Review of a helical minibinder against a cupin type-2 domain-containing protein

The starting design was a 66-residue minibinder that laid two helices against a surface, formed largely by loops, of a cupin type-2 domain-containing protein. All structures and binding outcomes here were computed, and none was measured experimentally.

Target sequence: MTPSSSSPIYFVRAEDVPGYHPANHVGTLNRRIIGRENVGATQLEVIHGTIERGKGALPHAHPGIEQVCYVLEGRARAEVNGQSRELGPGDCCFFPAEAMHVFTVISDEPVKLLVIYAPPYEESPERVIRPA

Starting binder sequence: QSEVEDLEERIRNAQNTIRMIKRAVAAMEAGGADPDDLRYSQDFLRYFQKVLPMLQQALAEARARQ

Computed backbone of the complex, before any changes:
Amino acid sequence: MTPSSSSPIYFVRAEDVPGYHPANHVGTLNRRIIGRENVGATQLEVIHGTIERGKGALPHAHPGIEQVCYVLEGRARAEVNGQSRELGPGDCCFFPAEAMHVFTVISDEPVKLLVIYAPPYEESPERVIRPA
Amino acid sequence: QSEVEDLEERIRNAQNTIRMIKRAVAAMEAGGADPDDLRYSQDFLRYFQKVLPMLQQALAEARARQ
């Protein structure tokens, strides 16, 4: 008897996705709402993130990966390649591959955002990703 | 020539990122850093130091195809 195949999943409710705390991002709660593990995405992933005031400040960069941040709630400051801007709801920023960037919550309330990675950022928190 | 231009930009970004990480690591080693932050930055530097020559090789290959 062949076990039933699971049907493809195309629709995700963020509240149903388990949250996790990325390493080195104190005060950040992430949910991988679109990714390989749930919908089988291979070319991108989407993270719903909640970042507490004064957090998310550690600089980082992603080799070979482009990143978008779209702010849903709150206000943040983003810096990339020496340019800096305050972002609020509806604002969007782009971080090119290999470029160092910083994203810091500046509002009293937490920032909620969507983070898009293309191609997917597949590993555990950035410092544990190994190329080989 | 857009492949060449893209790789040149990525190389510039990687070089700038390596420079920034080296400064951050040096500052952390000089004192006061959380050991986990230092280890994260050192791993990050090591990773990018491997990435840069891969990009440079890809650029050389892209230029050879022109």

On the binder's first helix, R10 formed a salt bridge with target E98, and A14 rested against the same residue. Binder N13 hydrogen-bonded to target N81 and the backbone of A97, binder T17 bonded to the backbone of target E98 and M100, and binder M20 and I21 lay against M100. On the second helix, Y40 met target N24 and R127, F44 covered target H60 and A61, and Y47, F48 and V51 gathered around target P63. Binder F48 also touched target A61 and, along with binder L55, target E98. Each mutant was made from and compared with the working design, meaning the best design up to that point.

1. D36E left predicted binding about the same. Neither aspartate nor the longer glutamate kept up any contact with the target from this second-helix position, and the starting design was retained.

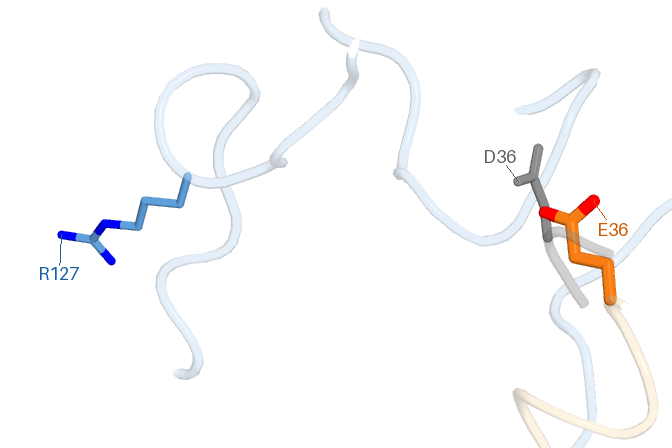
Binder D36E is shown with target R127, with the old side chain in gray, the new one in orange and the target in blue. The close-ups each come from a single predicted structure, whose polar contacts are dashed; some don't hold up in repeat predictions, and the text doesn't count them.

2. Y40F came out about level in the prediction and was not kept. Without the hydroxyl, the ring left target N24 and R127 and only grazed I129, while the binder shifted its pose. The tyrosine's original contacts therefore seemed dispensable.

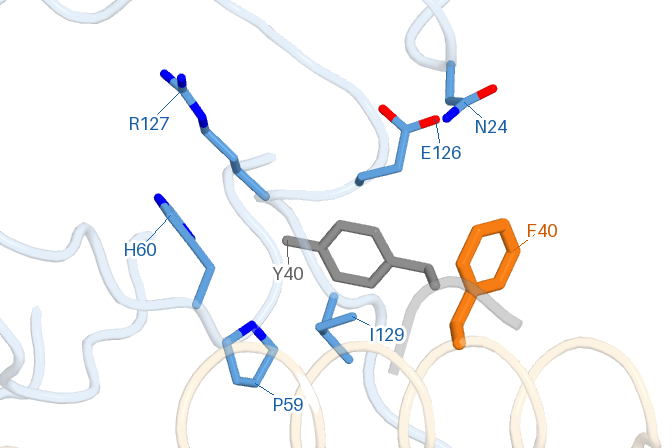
Binder Y40F is shown among target N24, H60, R127 and I129.

3. N13D was strongly disfavored by the calculation. The asparagine had hydrogen-bonded to target N81 and the A97 backbone while lying against E98 and A99, and the mutant could not be placed reliably. Aspartate lacks the amide's hydrogen-bond donor and would bring a negative charge close to target E98, either of which could explain the loss.

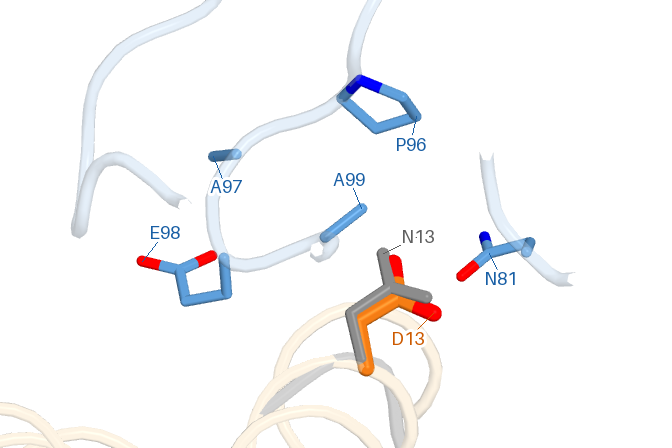
Binder N13D is overlaid on the earlier pose beside target N81, A97, E98 and A99.

4. A14Y was predicted to bind far more weakly. The alanine's methyl group had sat directly against target E98, and with tyrosine no dependable complex emerged. This part of the first helix probably lay too close to the target to admit a large ring.

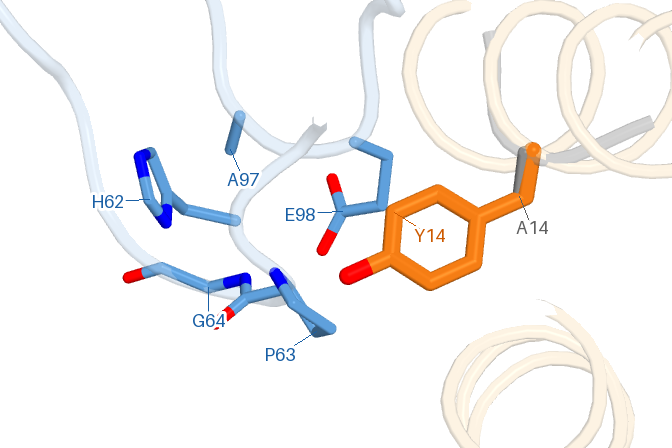
Binder A14Y is overlaid on the earlier pose near target P63, G64 and E98.

5. T17S+Y40F+F44Y+F48H came out far behind, with no trustworthy placement on the target. Serine removed a methyl group beside target M100, while the replacements at binder positions 44 and 48 made the rings facing target H60, A61 and P63 more polar. Only Y40F had been tried alone, to little effect, and the loss could not be assigned to any one replacement.

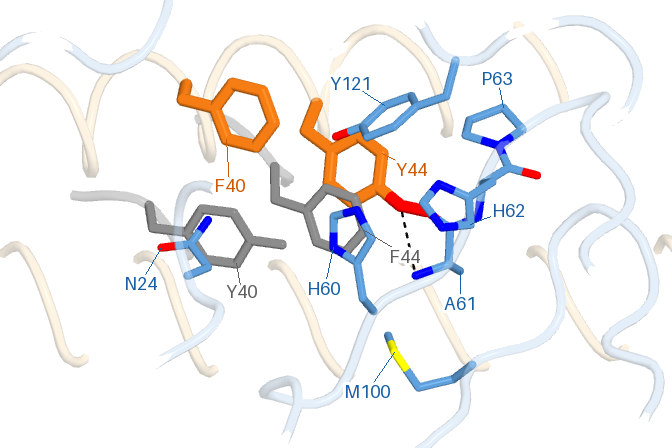
Binder F44Y and Y40F are shown with target N24, H60, A61 and P63.

6. D37N+Y40E+D43T+F48H was predicted to bind much worse, and its pose was uncertain. Binder D37 had only brushed target N24 and L58, and binder D43 had no lasting contact. The more likely causes were thus the loss of the ring against target N24 and R127, or the polar histidine facing A61, P63 and E98, though neither was isolated.

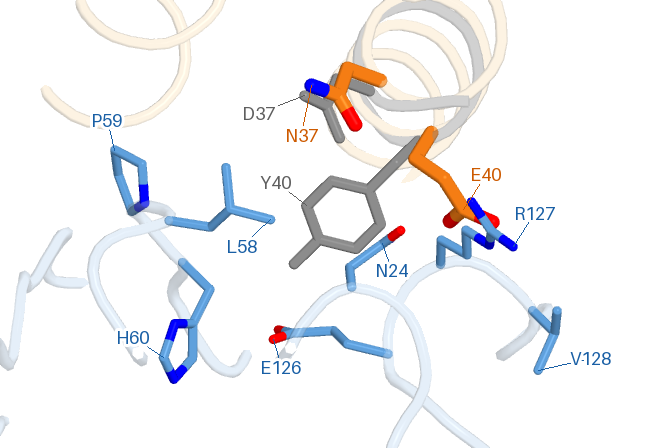
Binder Y40E and D37N are overlaid on the earlier pose near target N24, L58 and R127.

7. The calculation heavily disfavored T17Y+Y47L+F48I+K50N and settled on no reliable pose. Tyrosine was unlikely to reproduce the short threonine's hydrogen bonds to the target backbone at E98 and M100. Two side chains against target P63 changed as well, along with the noncontacting binder K50, so the cause remained open.

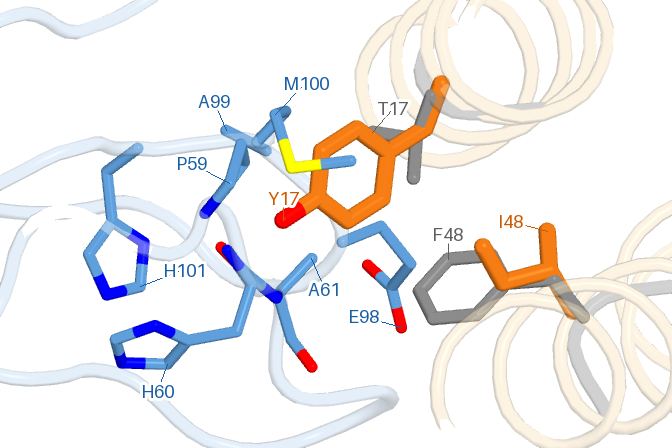
Binder T17Y and F48I are overlaid on the earlier pose beside target A61, E98 and M100.

8. Y47L on its own was predicted to bind more tightly, and it became the working design. Leucine lay against target P63 as tyrosine had, so the contacts did not explain the gain. A compact aliphatic side chain may simply have fitted the proline ring better.

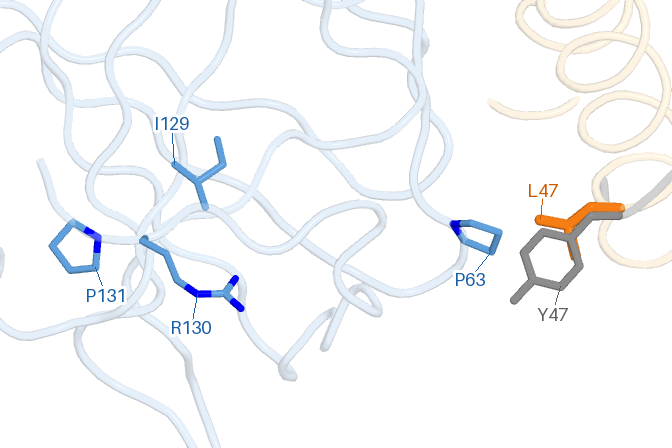
Binder Y47L is shown with target P63, I129, R130 and P131.

9. A14Y, now made on the design carrying L47, again fell far behind in the prediction. The close contact between alanine and target E98 gave way to an uncertain pose, suggesting that the smaller residue on the second helix had made no room for tyrosine on the first.

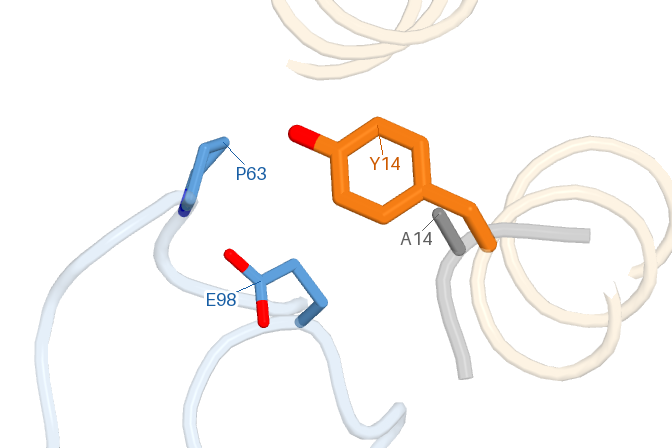
Binder A14Y is shown beside target P63 and E98.

10. F48Y was predicted to bind much more weakly. The ring kept its contacts with target A61, P63 and E98 and even added a hydrogen bond to the E98 backbone, so the contacts alone did not account for the result. Taking a hydroxyl out of water and fitting it into this space may have cost more than the bond returned.

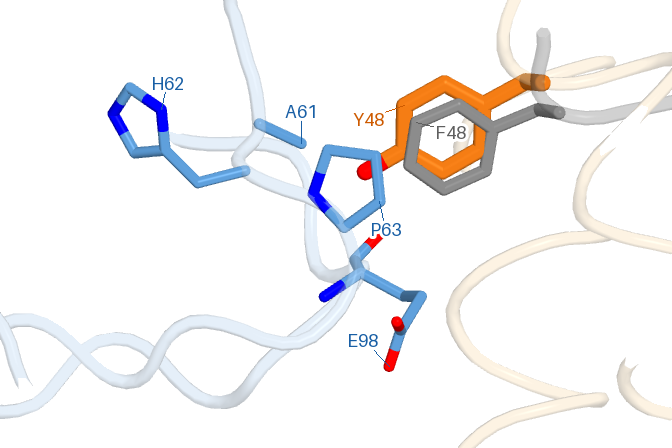
Binder F48Y is shown with target A61, H62, P63 and E98.

11. R10L was sharply disfavored by the calculation, which could no longer position the binder with confidence. Arginine had both rested against target E98 and paired with its charge. Leucine is shorter and neutral, and the missing salt bridge was the likely reason.

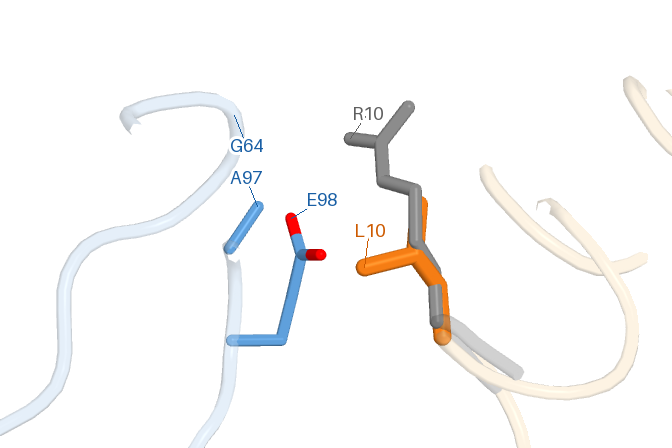
Binder R10L is overlaid on the earlier pose near target G64, A97 and E98.

12. With F48V, predicted binding was far worse. Phenylalanine had spanned target A61, P63 and E98, whereas the valine mutant had no well-defined pose. Although nonpolar, valine was probably too short to fill that space.

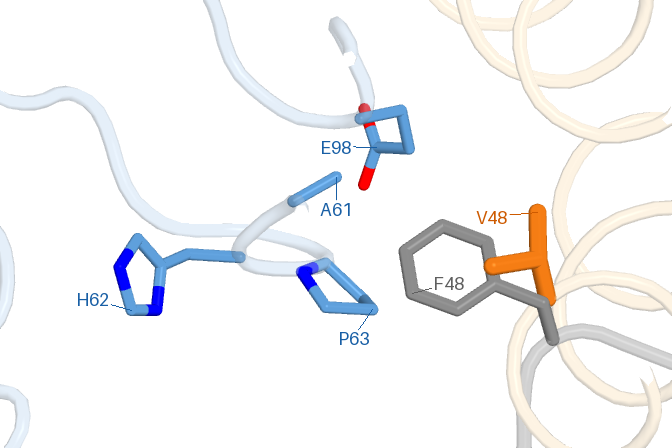
Binder F48V is shown near target A61, P63 and E98.

13. F48N also came out far behind and gave no reliable complex. Asparagine put a small polar amide where the ring had met target A61, P63 and E98, presumably sacrificing both reach and nonpolar surface.

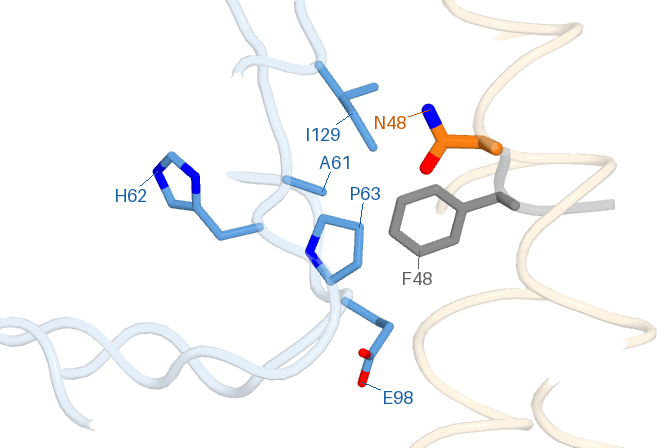
Binder F48N is shown with target A61, P63, E98 and I129.

14. F48I was predicted to bind worse, though the drop was smaller than with valine. Isoleucine held on to target E98 but lost A61 and P63, and a new contact between binder D37 and target L58 did not make up the difference. The branched side chain appeared to fill only part of the ring's space, and the working design kept F48.

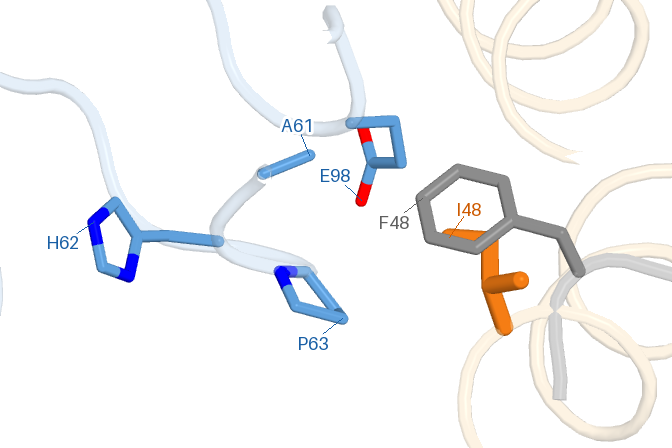
Binder F48I is shown beside target A61, H62, P63 and E98.

15. I21S+R39E+Y40F+F48M was favored by the calculation, and all four replacements were carried forward. Binder E39 formed a salt bridge with target R130, where arginine had made no stable contact. Binder Y40 had no persistent contact in the working design, but F40 settled against target N24, L58 and H60, and binder D37 also met L58. In exchange, binder S21 only skimmed target M100, and binder M48 kept target E98 while losing A61 and P63. The new charge pair and ring contacts plausibly outweighed those losses, but no single replacement could be credited.

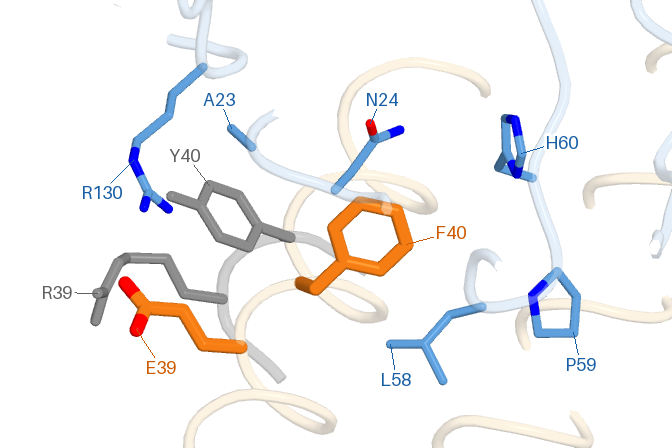
Binder Y40F and R39E are shown with target N24, L58, H60 and R130.

16. A24M came out ahead in the prediction and joined the working design. Alanine had not engaged the target from this point on the first helix, whereas methionine reached target P59 and M100. Its long, flexible side chain probably extended the nonpolar patch that binder M20 formed one turn away.

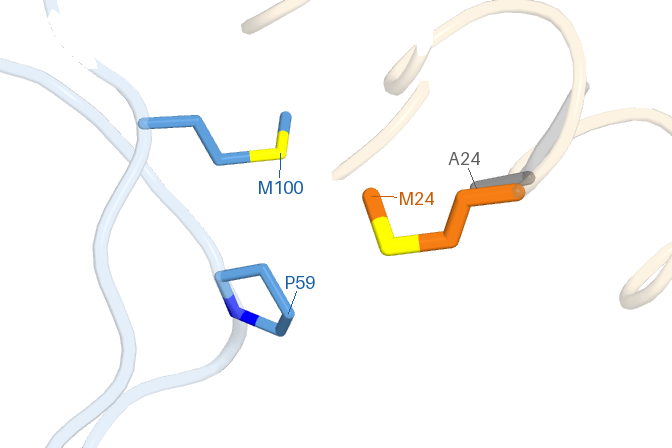
Binder A24M is shown beside target P59 and M100.

17. N13E was predicted to bind far more weakly. Glutamate still bonded to target N81 and touched E98, but it lost the A97 backbone hydrogen bond and the contact with A99. Together with N13D, this suggested that the site needed a neutral hydrogen-bond donor and tolerated an acid poorly so near target E98.

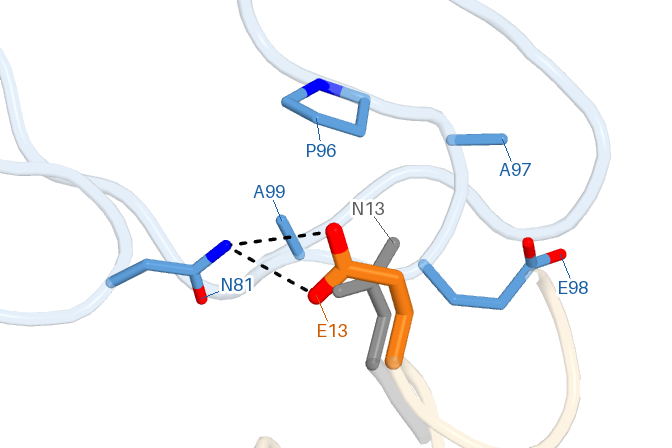
Binder N13E is shown with target N81, A97, E98 and A99.

18. F40W made no appreciable difference to predicted binding, so F40 stayed. In the working design phenylalanine touched target L58 and H60, and tryptophan kept both while also reaching N24. The site evidently had room for the larger ring without rewarding it.

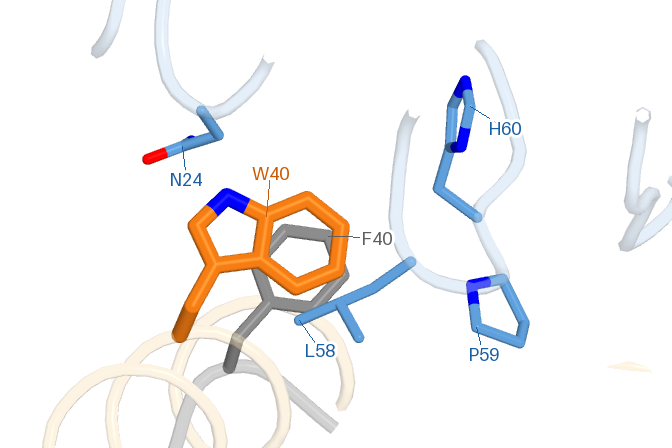
Binder F40W is shown among target N24, L58, P59 and H60.

19. T17F+M24L+S41N+L47F was strongly disfavored by the calculation. Binder F17 lay against target H60, A61 and M100 but lacked threonine's hydrogen bonds to the backbone. Binder L24 lost target M100 and scarcely reached P59, while binder N41 traded a glancing contact with target L58 for one with P59. Binder F47 kept target P63 and added I129, and binder F40 lost target H60. The missing hydrogen bonds and the shorter reach at position 24 were plausible causes, but their effects could not be separated from the rest.

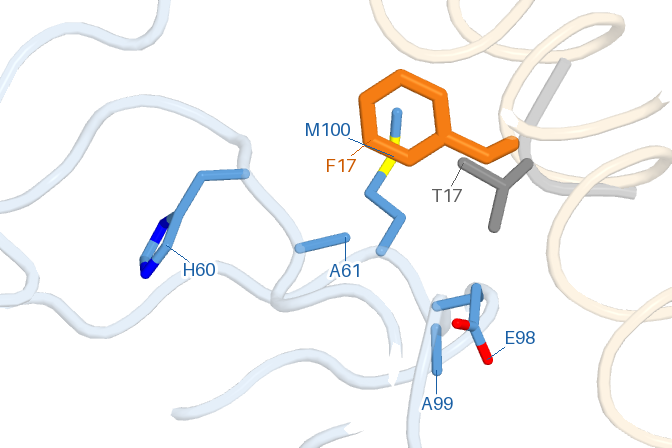
Binder T17F is shown with target H60, A61, E98 and M100.

The best design overall was mutant 16, which carried I21S+A24M+R39E+Y40F+Y47L+F48M relative to the start. It was predicted to bind far better than the starting design, and its interface was modelled with confidence.

Final binder sequence: QSEVEDLEERIRNAQNTIRMSKRMVAAMEAGGADPDDLEFSQDFLRLMQKVLPMLQQALAEARARQ

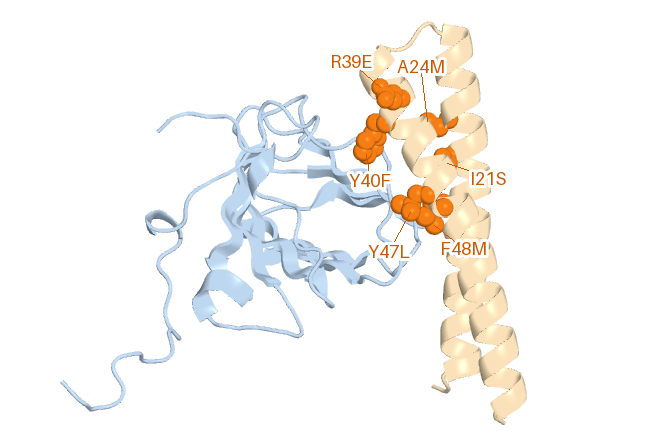
The final complex is shown with the target in pale blue, the binder in pale orange and the side chains that differ from the start as orange spheres.

On the first helix, the predictions favored a close match to the target loop from A97 to M100. This meant arginine at binder position 10 to pair with target E98, asparagine at 13 and threonine at 17 to bond to the loop's backbone, and a small alanine at 14. The case for threonine was less direct, since it was only replaced in combinations. Farther along, methionines at binder positions 20 and 24 covered target M100, with the latter also reaching P59.

On the second helix, the predictions favored mostly nonpolar side chains: phenylalanine or tryptophan at position 40 against target L58 and H60, the retained phenylalanine at 44 against H60 and A61, and leucine over tyrosine at 47 against P63. Binder V51 and L55 completed the surface facing target P63 and E98. Position 48 appeared to need a nonpolar side chain with enough reach, either phenylalanine or the methionine that touched target P63 and E98 in the final model. That methionine and the glutamate at 39 were supported only as part of a group.

The calculations argued against an acid at binder position 13, a bulky ring at 14, loss of the positive charge at 10, and short, branched or polar side chains at 48, even one that added a hydrogen bond.